Substitutions in a nanobody against Pseudomonas acyl carrier protein

Target, Pseudomonas acyl carrier protein: MIMETLEQRVKRVVASELAVDLAQIGNQDSFVGNLGADSLARVELVTALETEFELTIPDDQADSLQTVQQVIDYLRQASEQAVPA

Starting nanobody (VHH), numbered sequentially along the chain: QLQLVESGGGLVQAGGSLRLSCTASGSTYIMGWFRQGPGKEREFVASIWVGDGIIYYADSVKGRFTISRDNAKNTLYLQMNSLKSEDTAVYYCAAVSYSSPGVAYSHWGKGTRVTVSS

Structure prediction before any mutation:
Amino acid sequence: MIMETLEQRVKRVVASELAVDLAQIGNQDSFVGNLGADSLARVELVTALETEFELTIPDDQADSLQTVQQVIDYLRQASEQAVPA
Amino acid sequence: QLQLVESGGGLVQAGGSLRLSCTASGSTYIMGWFRQGPGKEREFVASIWVGDGIIYYADSVKGRFTISRDNAKNTLYLQMNSLKSEDTAVYYCAAVSYSSPGVAYSHWGKGTRVTVSS
């Protein structure tokens, strides 16, 4: 069984939601400027990321997620900040 | 049912070193170390993301602690050098199981106590 990396998981979601070729997604490509996302597609992308990773992304944090790398960094930080009850 | 068992805690003088170990009974997506000092909340120390081997450290331990993993033994290590009194804590091994869809640590060891004396 092959384990997806965090990068691979994020790119799969982005490729699906923005209807772009997975191989054409660079980590530093802007969703808007390089990958052609409009306002609706950005909202749908954030929702799909929340579903894939089972978390809630506050609106003010979601606004800052403009590239694959920024999403990766956010998810890593969220994982580190989780504190058990 | 993923199980995590820590060992290696103990009493050490400031400036000293300890190495912690954690053996996992199953496949993991992320493995990491957290710690809880007296009267404090549990905090992140270090992690390895198993698929790509990428490692992260809390700022407070960078340059002093080294996380590593032995794939053959399914064992996570934390080498702690230049220990300070503020490193005194119960250290927990934690994991995100391979079958988990999220990135939240869902499996925790019982912890191993590290006491750094001056």

All structures and binding outcomes below were computed predictions, with no experimental measurement behind them.

1. The P101I variant's predicted grip on the target was about as tight as the starting design's. Like proline, isoleucine lay against target E54 and hydrogen-bonded through its backbone to target R9. A backbone bond need not depend on the side chain, which may explain the tolerance. P101 was retained.

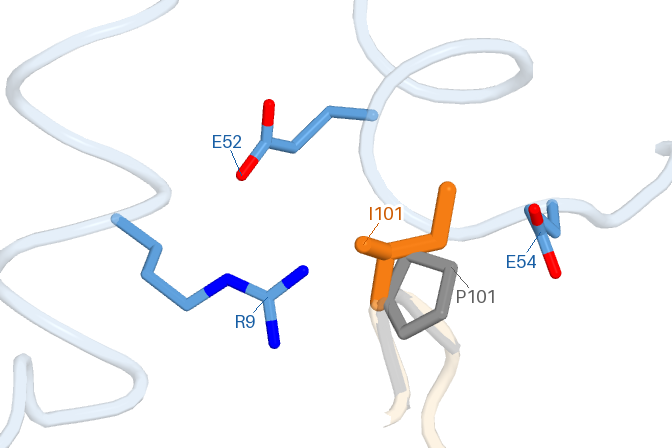
P101I near target R9, E52 and E54, with the old side chain in gray, the new one in orange and target residues in blue. Each close-up shows one of several predicted models, with close polar atoms joined by dashes; some don't hold up in repeat predictions, and the text doesn't count them.

2. Under D52E, the modelled interface became far weaker. Binder D52 had rested against target T5, whereas the variant could not be placed reliably on the target. Glutamate keeps the charge but adds a methylene group, so its length was the likely difficulty. D52 was kept.

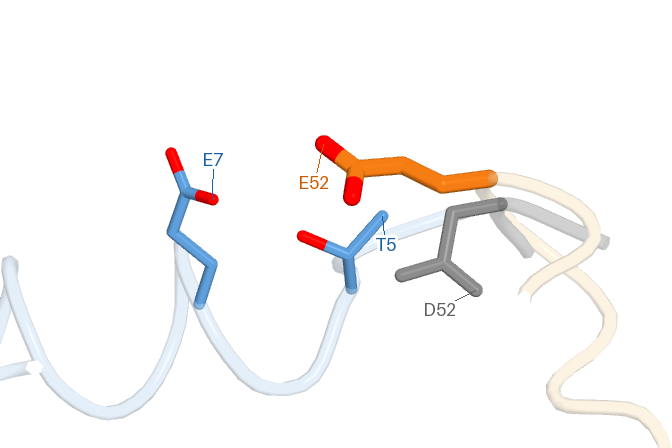
D52E, shown with target T5 and E7.

3. When I54S was tried, predicted binding held roughly steady. Neither isoleucine nor the smaller, polar serine made a lasting contact with the target, consistent with binder position 54 lying outside the interface. The starting sequence remained the best design so far.

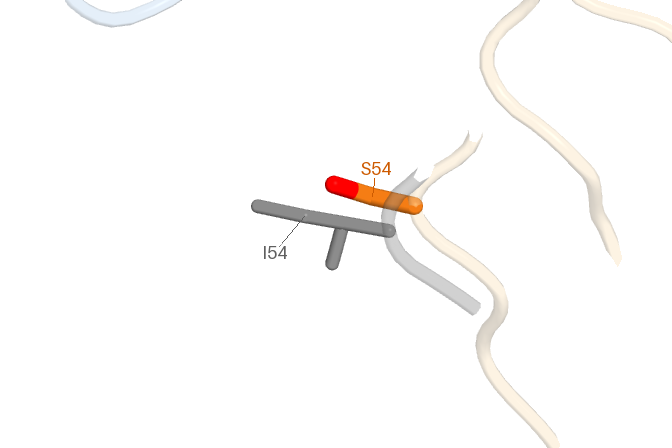
I54S, with no target residue close enough to be drawn.

4. The V103I variant's computed grip was tighter than before. Valine had contacted target F53 and S79, with a backbone hydrogen bond to S79. Isoleucine preserved these and also reached target L55 and L75, suggesting that its extra carbon filled a hydrophobic pocket more completely. Elsewhere, binder Y98 gained a hydrogen bond to the backbone of target M3. V103I was carried forward.

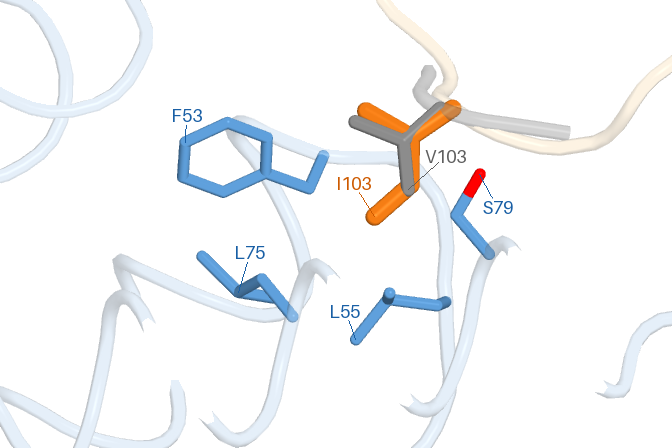
V103I among target F53, L55, L75 and S79.

5. Under G51L and I103Y together, the predicted interface became far weaker. Binder G51 had only grazed target T5, while I103 had occupied the hydrophobic pocket; the variant had no dependable bound position. Both substitutions added bulk, so crowding was plausible, but this trial could not assign it to either site. Neither was kept.

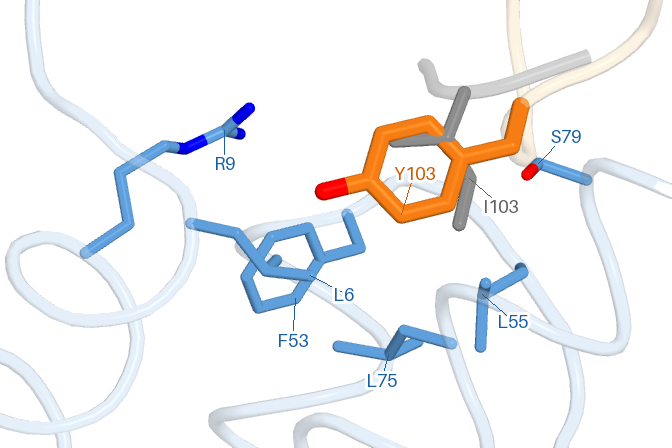
I103Y with target L6, R9, F53, L55, L75 and S79.

6. With G102L, binding dropped in the model. Glycine had brushed target F53 and E54. Leucine settled against E54 alone, and the bond from binder Y98 to the target M3 backbone disappeared. A nonpolar side chain may have gained little beside an acidic residue, or the loop may have needed glycine's flexibility. G102 stayed.

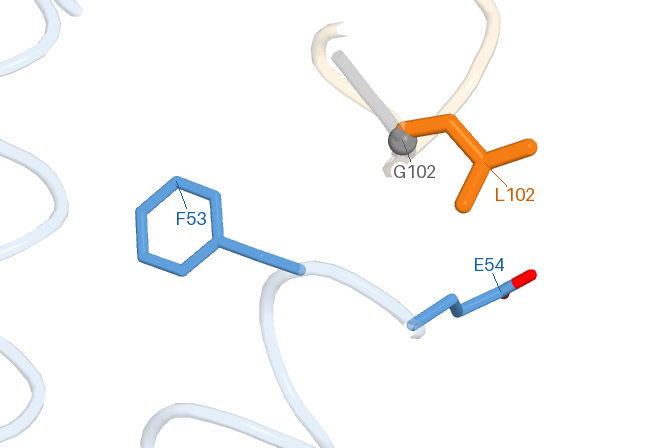
G102L beside target F53 and E54.

7. The Y29N variant's predicted grip was far looser than that of the best design so far. Tyrosine had lain against target M3 and hydrogen-bonded to target R9, whereas asparagine yielded no reliable complex. The short amide probably could supply neither the ring's packing surface nor its reach. Y29 was retained.

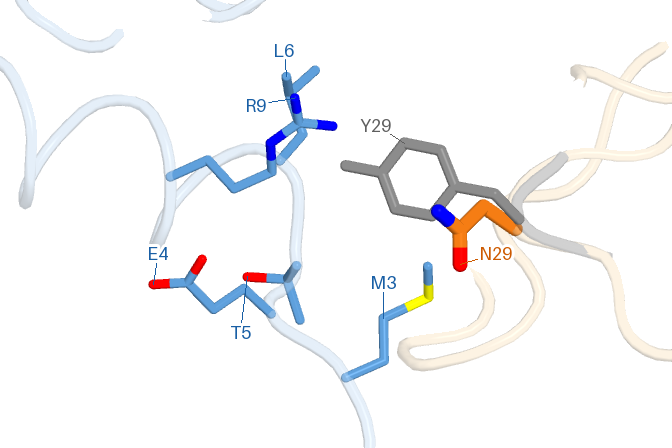
Y29N laid onto the earlier design's pose, with target M3, E4, T5, L6 and R9.

8. Under G51A and I103A, the computed interface became weaker. Binder A51 pressed against target M3 and T5, where glycine had scarcely reached T5. A103 gave up isoleucine's pocket contacts and made only a backbone-to-backbone hydrogen bond with target F53. Binder Y29 and W108 gained packing against target R9 and A82, respectively, while binder P101 left target E54. The emptied pocket was the likelier cause, although the substitutions were not separated here. The pair was not kept.

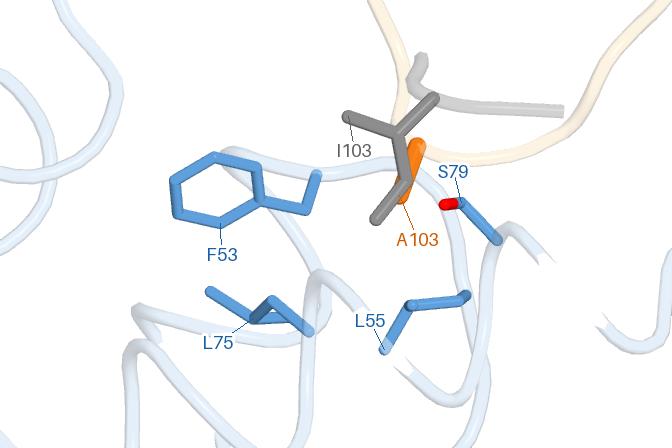
I103A with target F53, L55, L75 and S79.

9. When Y105Q was tried, predicted binding dropped sharply. Tyrosine had leaned on target S79, the helical residue also met by binder I103, and the glutamine variant could not be positioned with confidence. A flexible amide presumably made a poor replacement for a broad, rigid ring at the pocket's edge. Y105 was kept.

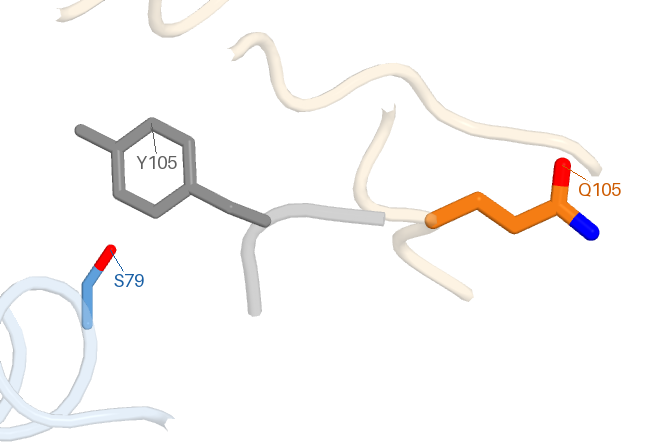
Y105Q laid onto the earlier design's pose, next to target S79.

10. The G51N variant's modelled grip was looser than before. Asparagine contacted target M3 in place of glycine's faint touch on target T5. Binder D52 gained a hydrogen bond to the backbone of target L6, while binder Y98 lost its bond to M3. Placing a polar amide against methionine may have cost more in lost hydration than the contact returned. The substitution was dropped.

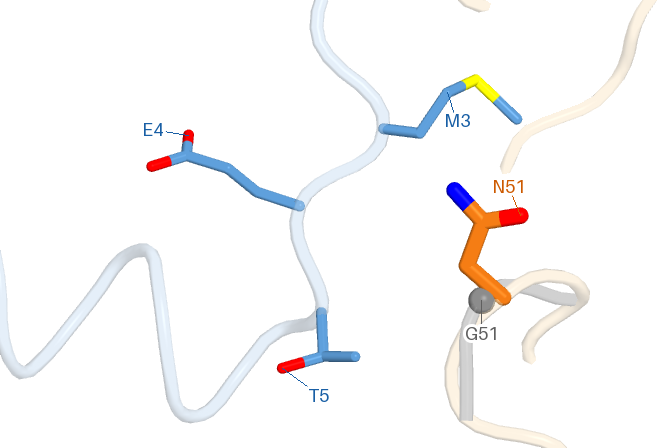
G51N near target M3, E4 and T5.

11. Under G51A alone, the predicted interface became far stronger. Where glycine had hardly touched target T5, alanine fitted against both M3 and T5, although binder Y98 again lost its bond to the M3 backbone. A small nonpolar group apparently suited this N-terminal loop of the target. The result also pointed to I103A as the cause of the decline in trial 8. G51A joined V103I in the best design so far.

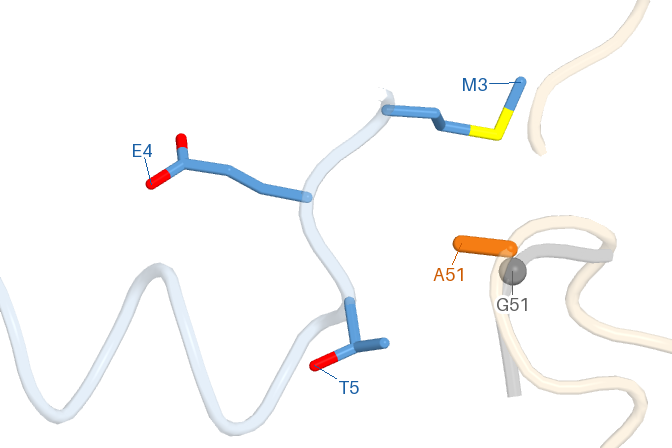
G51A near target M3, E4 and T5.

12. With I54A and Y98E together, computed binding rose. Binder position 54 still had no persistent contact with the target, and E98 lay against target M3 as tyrosine had. The contacts did not explain the gain, and neither substitution could be credited alone. Both were carried forward.

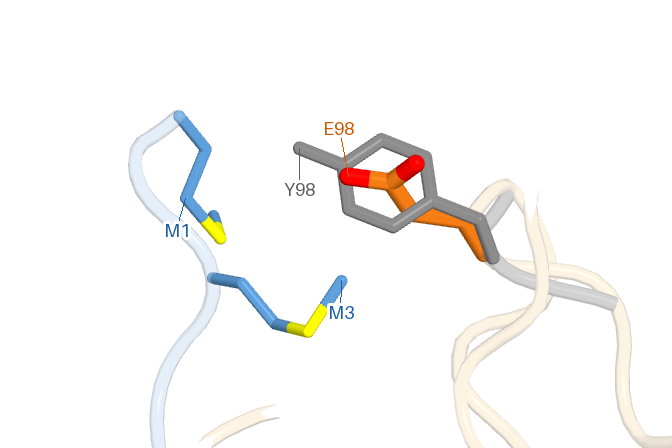
Y98E with target M1 and M3.

13. The I103G variant's predicted grip was much looser than before. Packing against target F53, L55, L75 and S79 vanished with the side chain, and a backbone hydrogen bond with F53 replaced the one to S79. Binder F34 also lost contact with target V83. Backbone bonding apparently could not compensate for a vacant pocket, and I103 was retained.

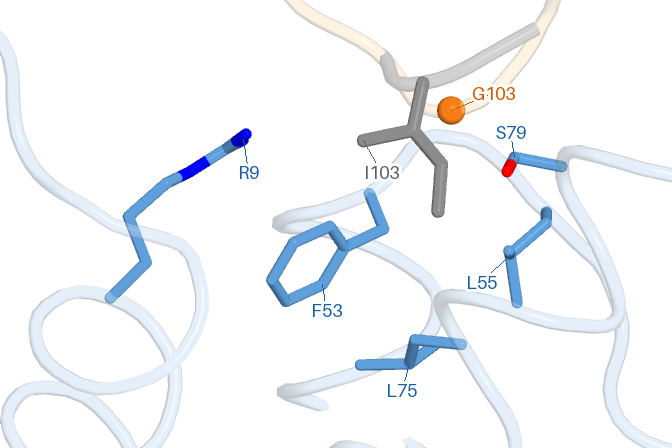
I103G with target R9, F53, L55, L75 and S79.

14. Under I103Y alone, the modelled interface became far weaker. Tyrosine kept target F53 but exchanged L55, L75 and S79 for contact with L6 and a hydrogen bond to R9. Binder Y29 lost its bonds to target R9 and the E4 backbone, and binder V50 parted from target M3. The ring seemed too large to sit as isoleucine had, disturbing its neighbours, and may also have contributed in trial 5. It was not kept.

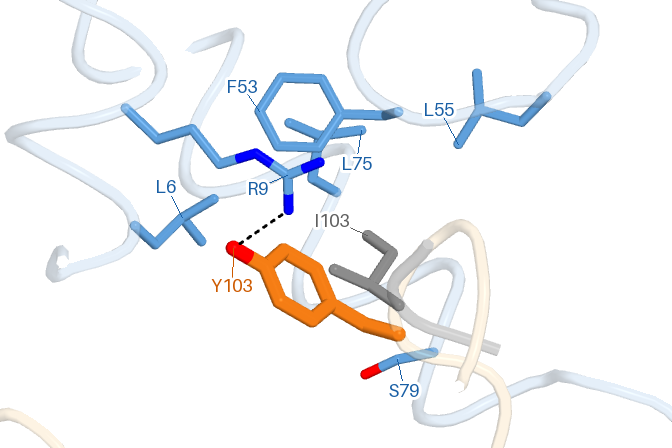
I103Y among target L6, R9, F53, L55, L75 and S79.

15. When I103T was tried, binding fell in the model. Threonine still met target F53, L75 and S79, but lost L55 and the backbone bond to S79. Binder Y29 and P101 gained packing against target R9, and binder S100 hydrogen-bonded to target E54, while P101 lost E54 and binder F34 lost target V83. Threonine is branched like isoleucine but shorter and polar, which probably suited the pocket less well. I103 stayed.

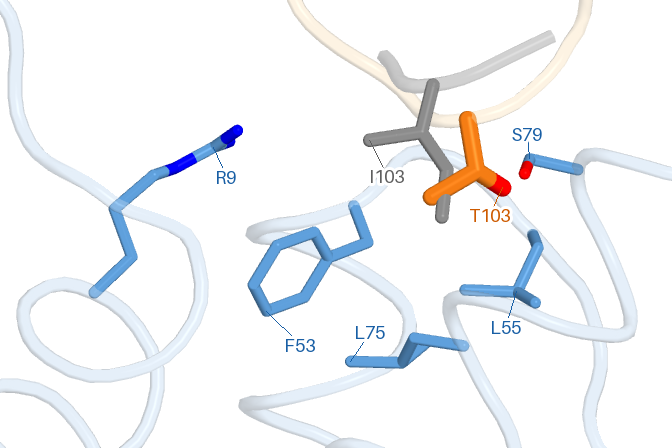
I103T with target R9, F53, L55, L75 and S79.

16. The I103F variant's computed grip was far looser than before. Phenylalanine touched target L6, F53, L75 and S79, but lacked isoleucine's contact with L55 and bond to S79. Binder G102 gained a backbone bond with target F53, while binder Y29 and P101 both lost their hydrogen bonds to target R9. As with tyrosine, the ring appeared to unsettle nearby interactions, suggesting that hydrophobicity was insufficient without a fitting shape. I103 was again retained.

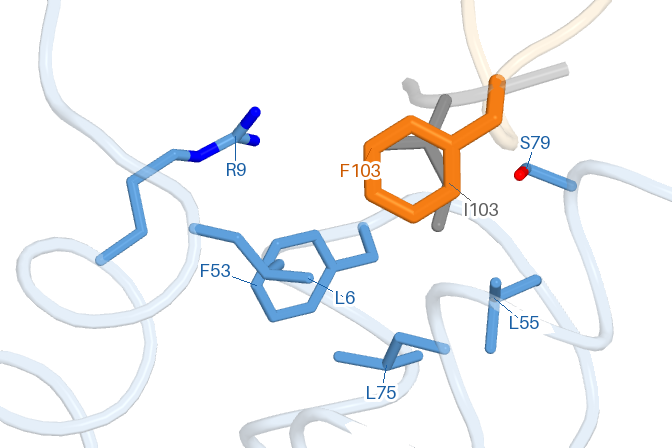
I103F with target L6, R9, F53, L55, L75 and S79.

17. Under W49I and P101N, the predicted interface became much weaker. Binder W49 had spanned target L6 and R76, and binder P101 had engaged target R9 and E54; the variant gave no trustworthy arrangement on the target. The earlier tolerance of P101I made loss of the broad tryptophan ring a reasonable suspect, but asparagine was never tested alone. Neither substitution was kept.

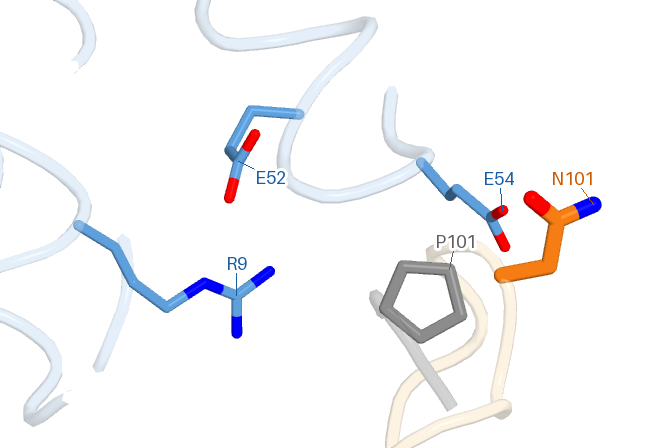
P101N laid onto the earlier design's pose, with target R9, E52 and E54.

18. With A51V, modelled binding held about steady. Valine kept alanine's contacts with target M3 and T5 and added E4. Binder Y29, V50 and E98 all lost packing against M3, while Y29 met target I2, and E98 met target M1 and formed a backbone bond with I2. Gains and losses along the target's N-terminus may have cancelled out. A51 was retained.

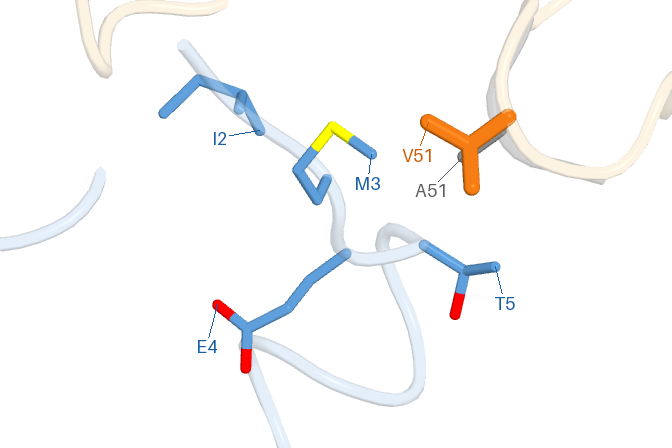
A51V near target I2, M3, E4 and T5.

The best design overall came from trial 12, carried G51A, I54A, Y98E and V103I, and was predicted to bind far better than the start, with a confidently modelled interface.

Final nanobody: QLQLVESGGGLVQAGGSLRLSCTASGSTYIMGWFRQGPGKEREFVASIWVADGAIYYADSVKGRFTISRDNAKNTLYLQMNSLKSEDTAVYYCAAVSESSPGIAYSHWGKGTRVTVSS

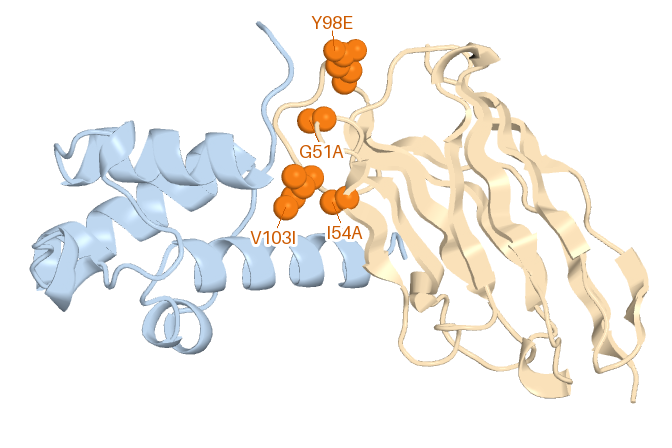
The whole final complex, with the target in pale blue, the binder in pale orange and the side chains that differ from the start as orange spheres.

The predictions favored a medium-sized, branched aliphatic side chain at binder position 103, in the pocket formed by target F53, L55, L75 and S79. Isoleucine ranked best, while smaller, polar and aromatic residues all fell short. At binder position 51, against target M3 and T5, they favored a small nonpolar residue, alanine or valine, over glycine or asparagine.

They also favored keeping binder Y29 against target M3 and R9, Y105 against target S79, the short D52 beside target T5, and glycine at 102. Replacing either tyrosine with an amide side chain, lengthening D52 or placing leucine at 102 lowered predicted binding. The evidence for retaining binder W49, and for A54 with E98, came only from paired substitutions, while binder positions 54 and 101 tolerated serine and isoleucine, respectively. Overall, the models preferred closely fitting nonpolar groups that left the hydrogen bonds to target R9 intact.